# Mutating a minibinder against a capsid cement protein

The surface this binder covers is a patch of β-strands and neighbouring loops, where hydrophobic and aromatic side chains lie among polar and charged ones. It belongs to the capsid cement protein of Marinagarivorans algicola, and the sequence shown may be one domain of that protein. The binder has 63 residues, with an N-terminal loop followed by three helices.

Target: MKNFKSEGNNLDLTAPAGGVKSGALYILNGLAVVAKANAAAGKAFVGMRVGIFQLPKANAVAADQGAVAYWDASKNQAVAKAEGNQKIGVFPYGAQGGNNSADVLLTGQLVE

Starting binder: QNTARRPGESLEARIDRITDIVIEHARRMAAQNGPSEEDKYNRVKTPAGRQRIRKALRELLAQ

Here is the predicted structure of the unmutated complex.
Amino acid sequence: MKNFKSEGNNLDLTAPAGGVKSGALYILNGLAVVAKANAAAGKAFVGMRVGIFQLPKANAVAADQGAVAYWDASKNQAVAKAEGNQKIGVFPYGAQGGNNSADVLLTGQLVE
Amino acid sequence: QNTARRPGESLEARIDRITDIVIEHARRMAAQNGPSEEDKYNRVKTPAGRQRIRKALRELLAQ
Repeated sequence: MKNFKSEGNNLDLTAPAGGVKSGALYILNGLAVVAKANAAAGKAFVGMRVGIFQLPKANAVAADQGAVAYWDASKNQAVAKAEGNQKIGVFPYGAQGGNNSADVLLTGQLVE
Repeated sequence: QNTARRPGESLEARIDRITDIVIEHARRMAAQNGPSEEDKYNRVKTPAGRQRIRKALRELLAQ
């Protein structure tokens, strides 16, 4: 049932230079994915493109519940600021200043 | 948690389904992990919390 309707949820990808670490977010071919497991550069890995994931966030950043989530690729952190950052999803429960992580809903949207 | 579009599913139906997934996930986390997760559930389960999720999903999922 769900696998019929979960088309494109997990992707078989090739790890970029530097490899991938389980639980970390990577933007590959215009998609934000969370790596399911560690993989060395050039090796296959599974990228999870939809779901709710705990992602790193700059400590001082706060976001209202329901705010759009962006990815700061230079710092590898979720942020609430659109300018200069790639749209990846939503902060479904918000994000509090003083925390180094927040839950982010990835919706499988192409990053533009 | 399956937020991907289903065949024949309208945008509004997908938004409703994802919103329900978000709320149910928070409910389960509150039941399993106690007070710190309960705050997340309490924020998202309100009519205003649901509306904020729906608004964001429309912006993200509109084609």

All structures and binding effects here are model predictions, not experimental findings.

At the start, the binder's helix 1 lies against the target's I52, P92, Y93 and L105. Helix 2 reaches the target's Y93 and D103, while helix 3 meets its Q65, K87, G89, V90 and P92. Each round makes one mutation in the binder and compares it with the baseline, the best design so far.

## Round 1: I53M

For the I53M variant, the interface with the target is predicted to bind better. In helix 3, isoleucine packs against the target's P92, whereas methionine touches both P92 and V90. Its longer, unbranched side chain probably lets it cover more of this nonpolar patch. Farther along the helix, the binder's E59 gains a salt bridge with the target's K87. I53M joins the baseline.

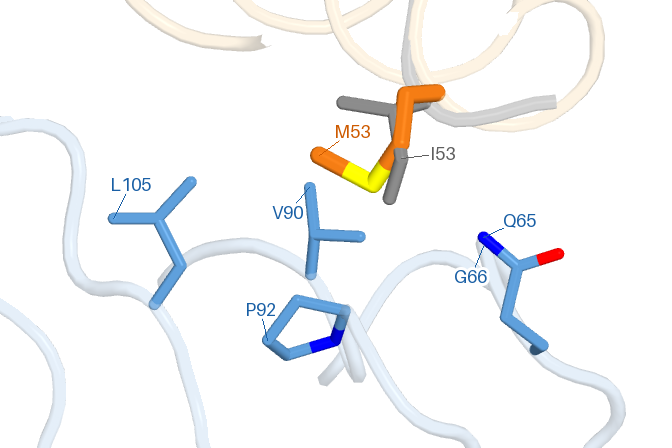
I53M near the target's Q65, V90, P92 and L105, with the old side chain in gray, the new one in orange and target residues in blue. The close-ups each come from a single predicted structure, whose polar contacts are dashed; only those that persist from model to model count as bonds in the text.

## Round 2: I18V

Predicted binding after I18V is about the same. In the baseline, this helix 1 residue only grazes the target's L105, and valine does likewise. Removing one carbon from so light a contact seems to cost little. The baseline keeps I18.

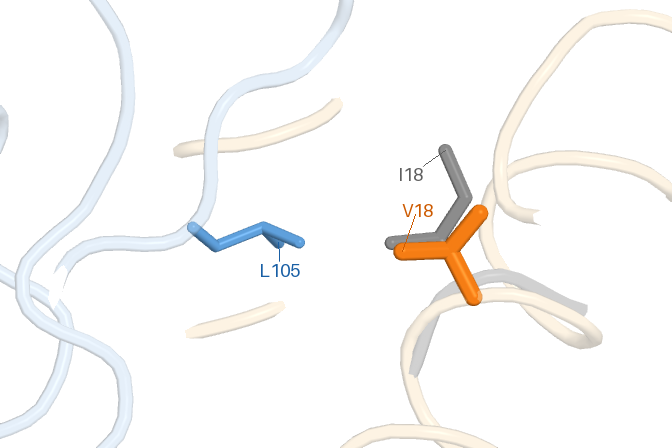
I18V beside the target's L105.

## Round 3: A56L

Compared with the baseline, A56L produces far looser predicted binding. Alanine in helix 3 rests against the target's V90, but with leucine the binder has no reliable modelled placement. Although leucine suits valine chemically, there may be room here for little more than a methyl group. A56 stays.

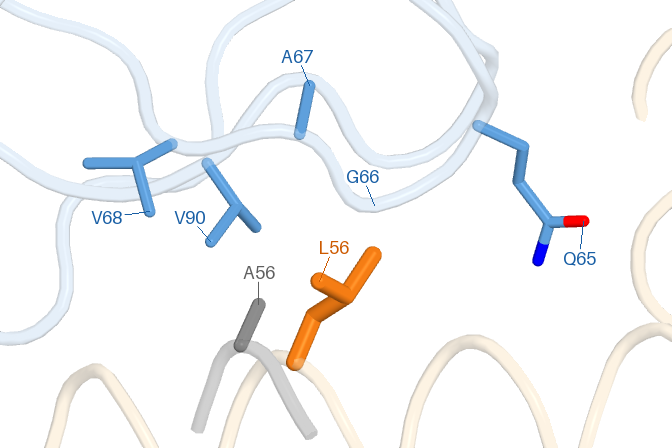
A56L with the target's Q65, G66, V68 and V90.

## Round 4: A26E

With A26E, the binder is predicted to underperform the baseline by a wide margin. The helix 1 alanine lies against the target's Y93, and the glutamate variant yields no trustworthy complex to inspect. A longer, charged side chain plausibly crowds the tyrosine and gives up favourable contact with water. The mutation is dropped.

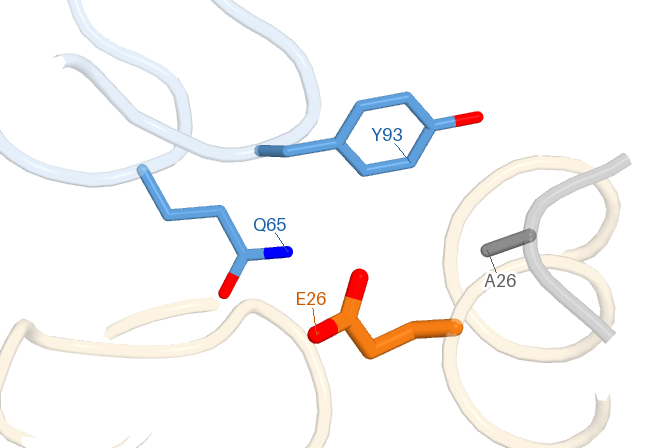
A26E near the target's Q65 and Y93.

## Round 5: A4I

The A4I variant is expected to bind no differently. In the N-terminal loop, alanine brushes the target's N9, while isoleucine settles against the target's G8. Glycine offers little surface for a hydrophobic side chain to bury, which may be why the new contact adds nothing evident. A4 remains.

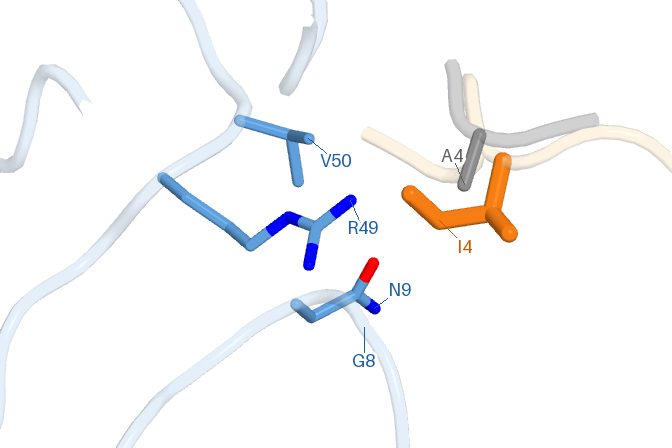
A4I among the target's G8, N9, R49 and V50.

## Round 6: Q1N

Computed binding after Q1N is essentially unchanged. The terminal glutamine only skims the target's N9 and V50, and the shorter asparagine holds no lasting contact. Chain ends are often mobile, so those light touches probably contribute little. Q1 is retained.

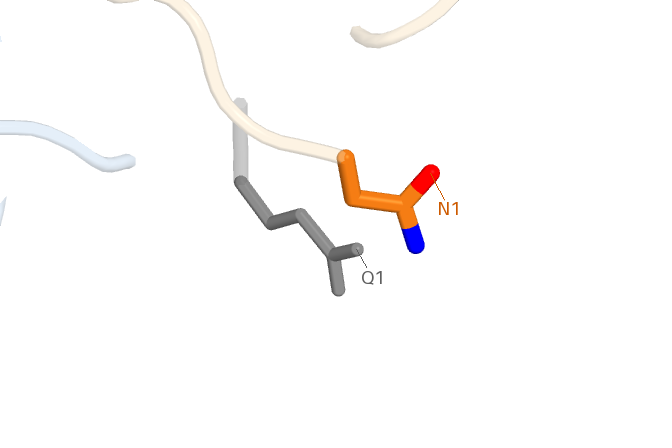
Q1N, with the old binder laid onto the new pose and no target residue close enough to draw.

## Round 7: A56D

Against the baseline, A56D gives much looser predicted binding. Alanine's contact with the target's V90 gives way to a complex that cannot be modelled with confidence. Aspartate would put charge against a nonpolar side chain, but uncharged leucine also fares badly here, so extra size is the simpler shared explanation. The baseline keeps alanine.

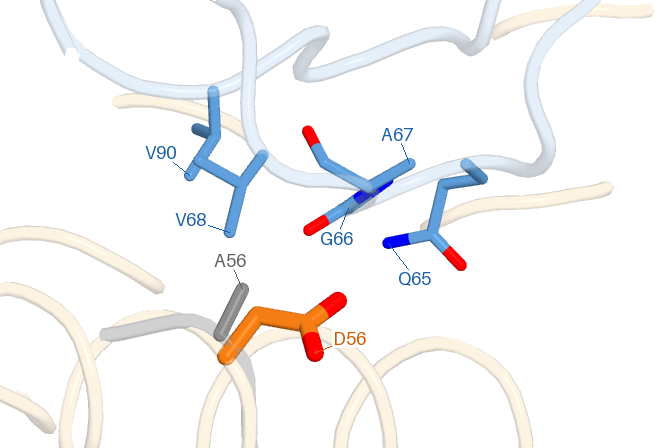
A56D with the target's Q65, G66, V68 and V90.

## Round 8: A26G

With A26G, the binder is predicted to outperform the baseline. Alanine packs against the target's Y93, whereas glycine forms a backbone hydrogen bond to it. The binder's Y41, in helix 2, now packs against Y93 too. Two polar contacts disappear: the salt bridge from the binder's K40 to the target's D103, and the hydrogen bond from the binder's R43 to the Y93 backbone.

Glycine usually destabilizes a helix, but removing the methyl group here may let the tyrosine sit closer to the main chain. The result with the larger glutamate also fits a shortage of space. A26G is carried forward alongside I53M.

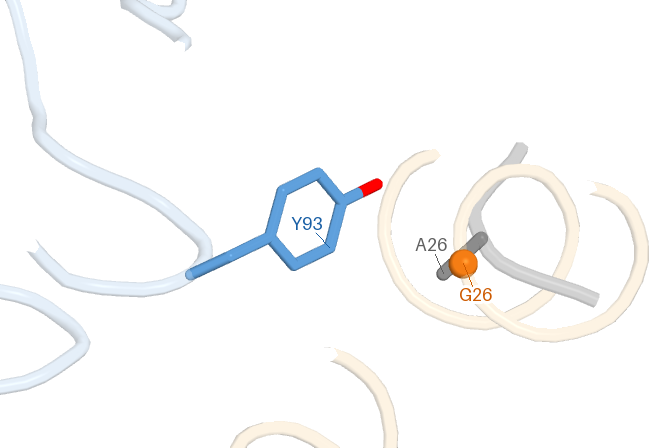
A26G beside the target's Y93.

## Round 9: D20E

For the D20E variant, the modelled interface binds about as well as before. Neither acid at this helix 1 position stays in contact with the target. The mutation preserves the charge and adds one methylene, apparently without consequence for the interface. D20 stays.

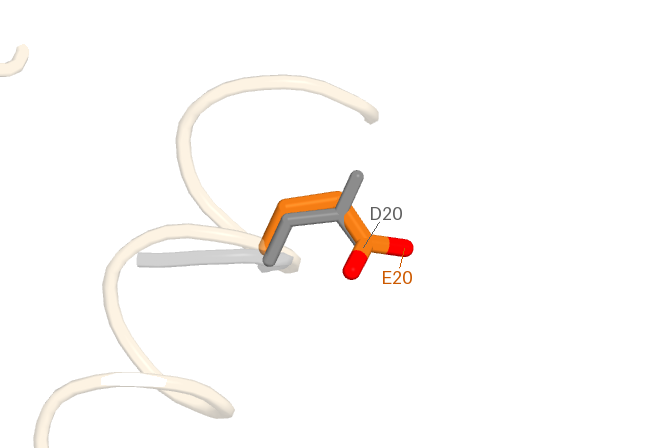
D20E, with no target residue near enough to be shown.

## Round 10: K40A

Binding after K40A is predicted to be much the same. The helix 2 lysine lies along the target's Y93, which alanine scarcely reaches. Its salt bridge to the target's D103 is already absent from this baseline, so the round mainly tests the lysine's packing, which appears dispensable. The baseline is unchanged.

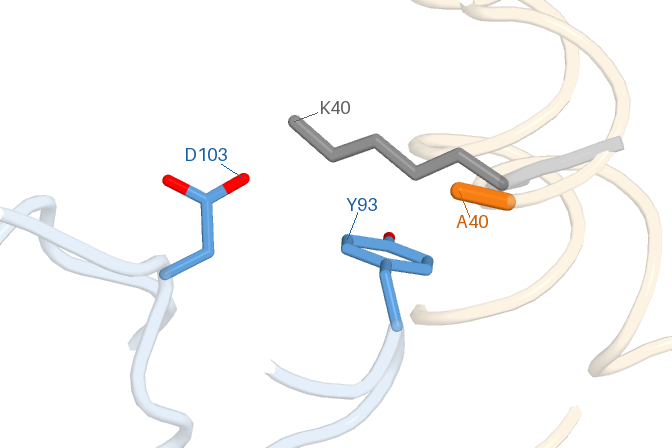
K40A near the target's Y93 and D103.

## Round 11: E59W

E59W produces predicted binding roughly equivalent to the baseline's. In helix 3, glutamate's salt bridge with the target's K87 is replaced by tryptophan packing against the target's V68 and K87. The binder's L60 gains packing and a backbone hydrogen bond with the target's Q109. Meanwhile, the binder's K40 and A56 lose their respective contacts with the target's Y93 and V90.

Lysine offers both a charged tip and a hydrocarbon stem, so it can partner an acid or an aromatic ring. Here the gains and losses seem to cancel, and E59 is kept.

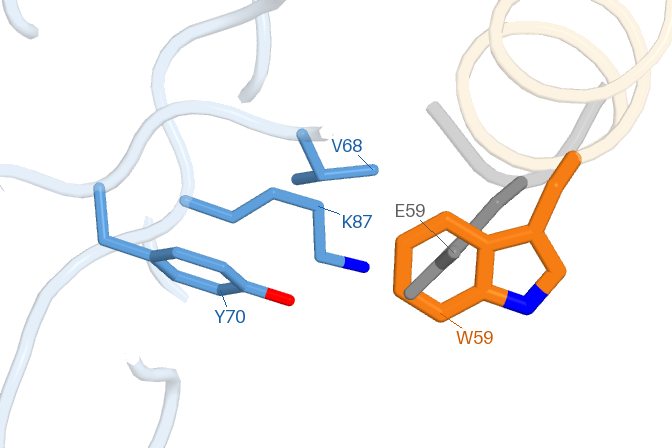
E59W with the target's V68, Y70 and K87.

## Round 12: A56M

With A56M, the binder falls far below the baseline in predicted binding. Methionine lies against the target's G66 in place of alanine's partner, V90. The binder's R43 loses its packing with the target's Q65, and the salt bridge from E59 to the target's K87 breaks. New contacts appear: the binder's T3 hydrogen-bonds to the target's L106 backbone, L60 packs against the target's T107, and Q63 hydrogen-bonds to K87.

These additions do not rescue the design. Even a flexible side chain seems too large to take alanine's place, and the mutation is discarded.

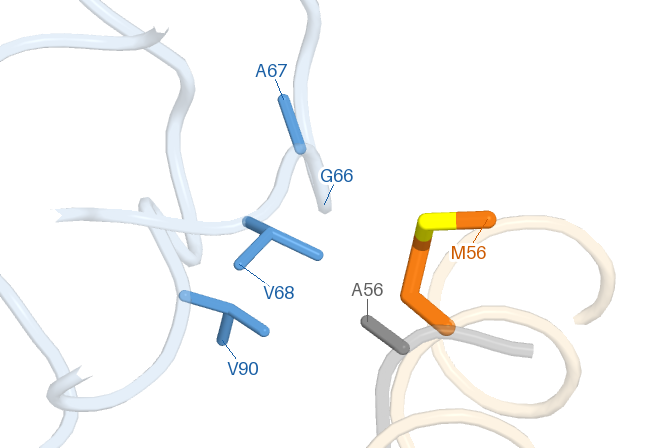
A56M beside the target's G66, A67, V68 and V90.

## Round 13: M53Q

The M53Q variant is predicted to bind far worse. Methionine covers the target's V90 and P92, while glutamine instead hydrogen-bonds to the target's Q65. The binder shifts on the surface, and its E59 loses the salt bridge with the target's K87. Because the two side chains are similar in length, polarity is the likely problem: an amide is a poor partner for valine and proline. M53 stays.

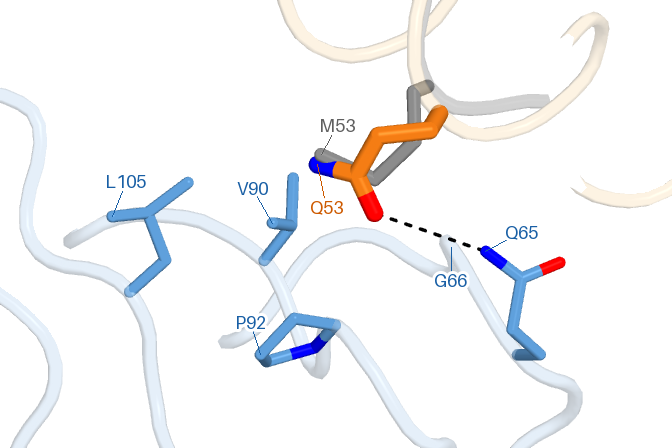
M53Q near the target's Q65, V90, P92 and L105.

## Round 14: Y41Q

Predicted binding after Y41Q is much weaker. The helix 2 tyrosine packs against the target's Y93, and with glutamine no dependable binding arrangement emerges. The broad aromatic ring probably helps enclose Y93, although it could also support the binder's own fold. Y41 is retained.

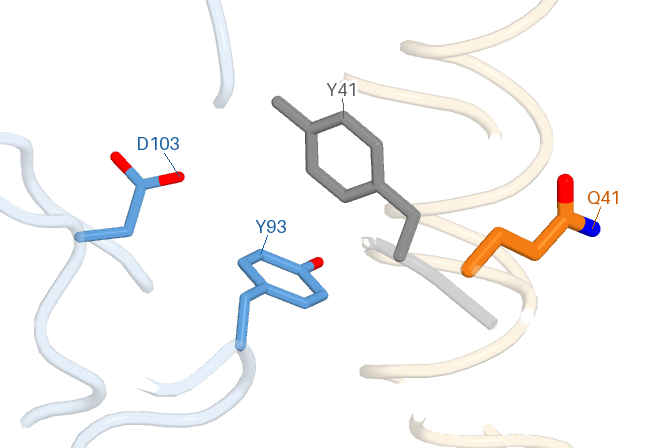
Y41Q with the target's Y93 and D103.

## Round 15: R43Q

Relative to the baseline, R43Q gives comparable predicted binding. Both arginine and glutamine pack against the target's Q65 from helix 2, suggesting that this contact does not need a positive charge. The binder's K40 loses touch with the target's Y93 at no apparent cost, in keeping with K40A. The baseline keeps R43.

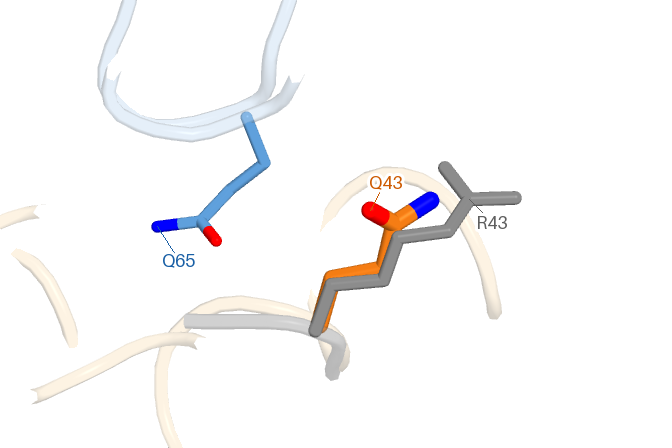
R43Q beside the target's Q65.

## Round 16: R6T

With R6T, the binder is expected to perform like the baseline. This position in the N-terminal loop has no persistent target contact as either arginine or threonine. Neither length nor charge appears to matter much here, and R6 remains.

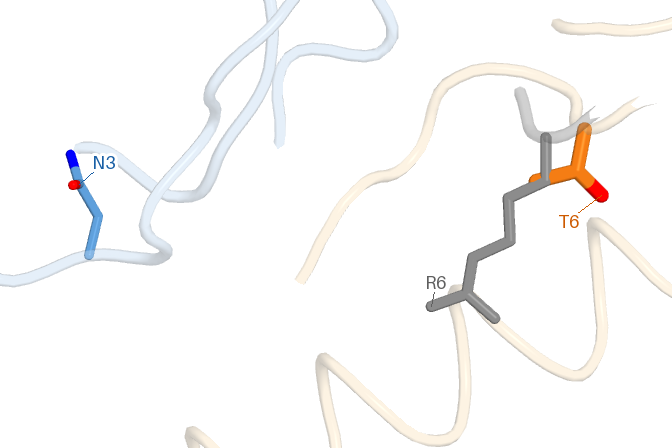
R6T with the target's N3.

## Round 17: R6K

For the R6K variant, the computed interface binds no differently. Lysine preserves the positive charge but, like arginine, finds no stable partner on the target. Together with R6T, this suggests a tolerant position outside the working interface. The baseline stands.

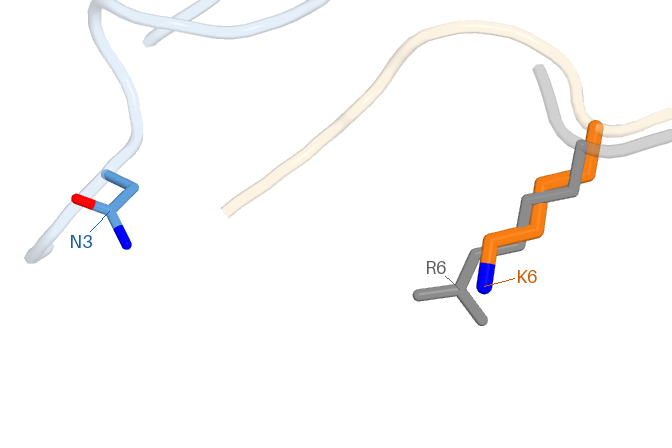
R6K with the target's N3.

## Round 18: Q1T

Modelled binding after Q1T is about the same. In this baseline, the terminal glutamine brushes the target's V50, G51 and I52, while threonine maintains no contact. The binder's K40 also comes away from the target's Y93. As with Q1N, the terminus seems to supply little, and the mutation is not adopted.

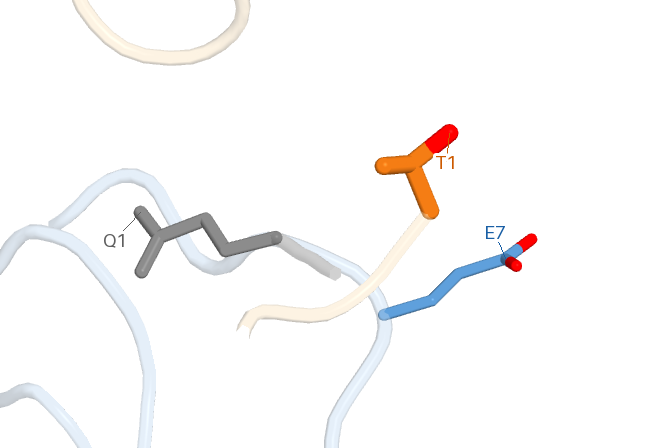
Q1T near the target's E7, with the old binder laid onto the new pose.

## Round 19: A56L

A56L, now tested on the baseline that includes G26, produces far looser predicted binding. Alanine still sits against the target's V90, and leucine again leaves the binder without a credible placement. The change in helix 1 evidently does not relieve the apparent crowding at helix 3. A56 stays.

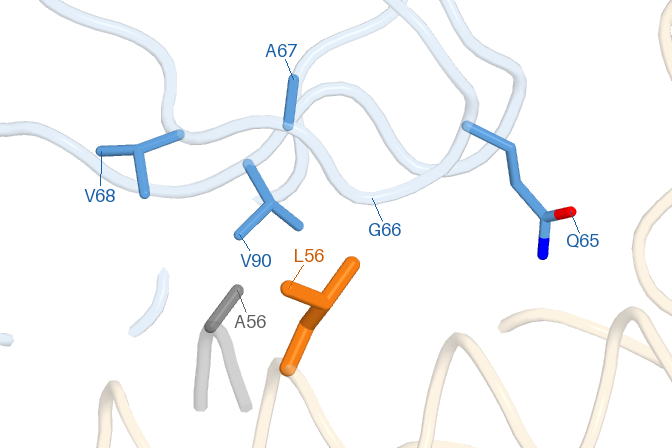
A56L on the G26 baseline, with the target's Q65, G66, V68 and V90.

## The resulting design

The best design overall is A26G/I53M. It is predicted to bind far better than the starting design, and its interface is modelled with confidence.

Final binder: QNTARRPGESLEARIDRITDIVIEHGRRMAAQNGPSEEDKYNRVKTPAGRQRMRKALRELLAQ

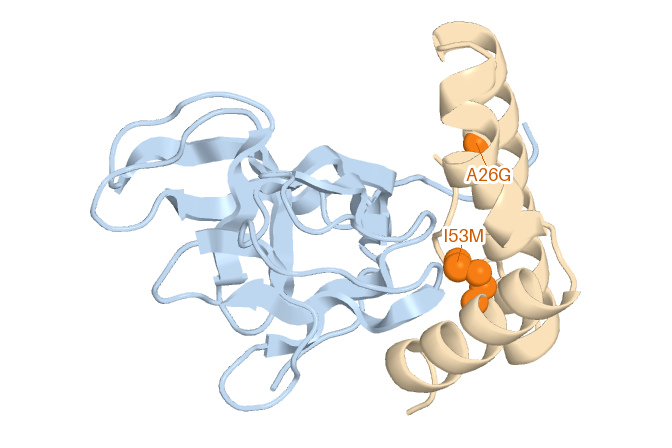
The whole final complex, with the target in pale blue, the binder in pale orange and the side chains that differ from the start as orange spheres.

## What this target wants from a binder

The predictions favour a close fit around the target's Y93. The binder's V22, H25, G26, K40, Y41 and V44 surround it, with backbone hydrogen bonds from V22 and G26. Glycine is the preferred residue of those tried at 26, and tyrosine is strongly preferred to glutamine at 41.

At the target's V90 and P92, the predictions favour a flexible hydrophobic side chain at binder position 53, where methionine beats isoleucine. Position 56 appears to need a very small one, since leucine, aspartate and methionine all fall far short of alanine.

Around these patches, the binder's G49 and R52 hydrogen-bond to the target's Q65, and its L60 packs against the target's K87 and G89. Those positions are not mutated here, so their preferences remain open. Position 59 can meet K87 with either glutamate or tryptophan, and positions 1, 4, 6, 18, 20, 40 and 43 tolerate the mutations tried without a predicted gain.

The changes to avoid, according to the predictions, are added bulk or charge at 26 and 56, a polar amide at 53, and loss of the aromatic ring at 41.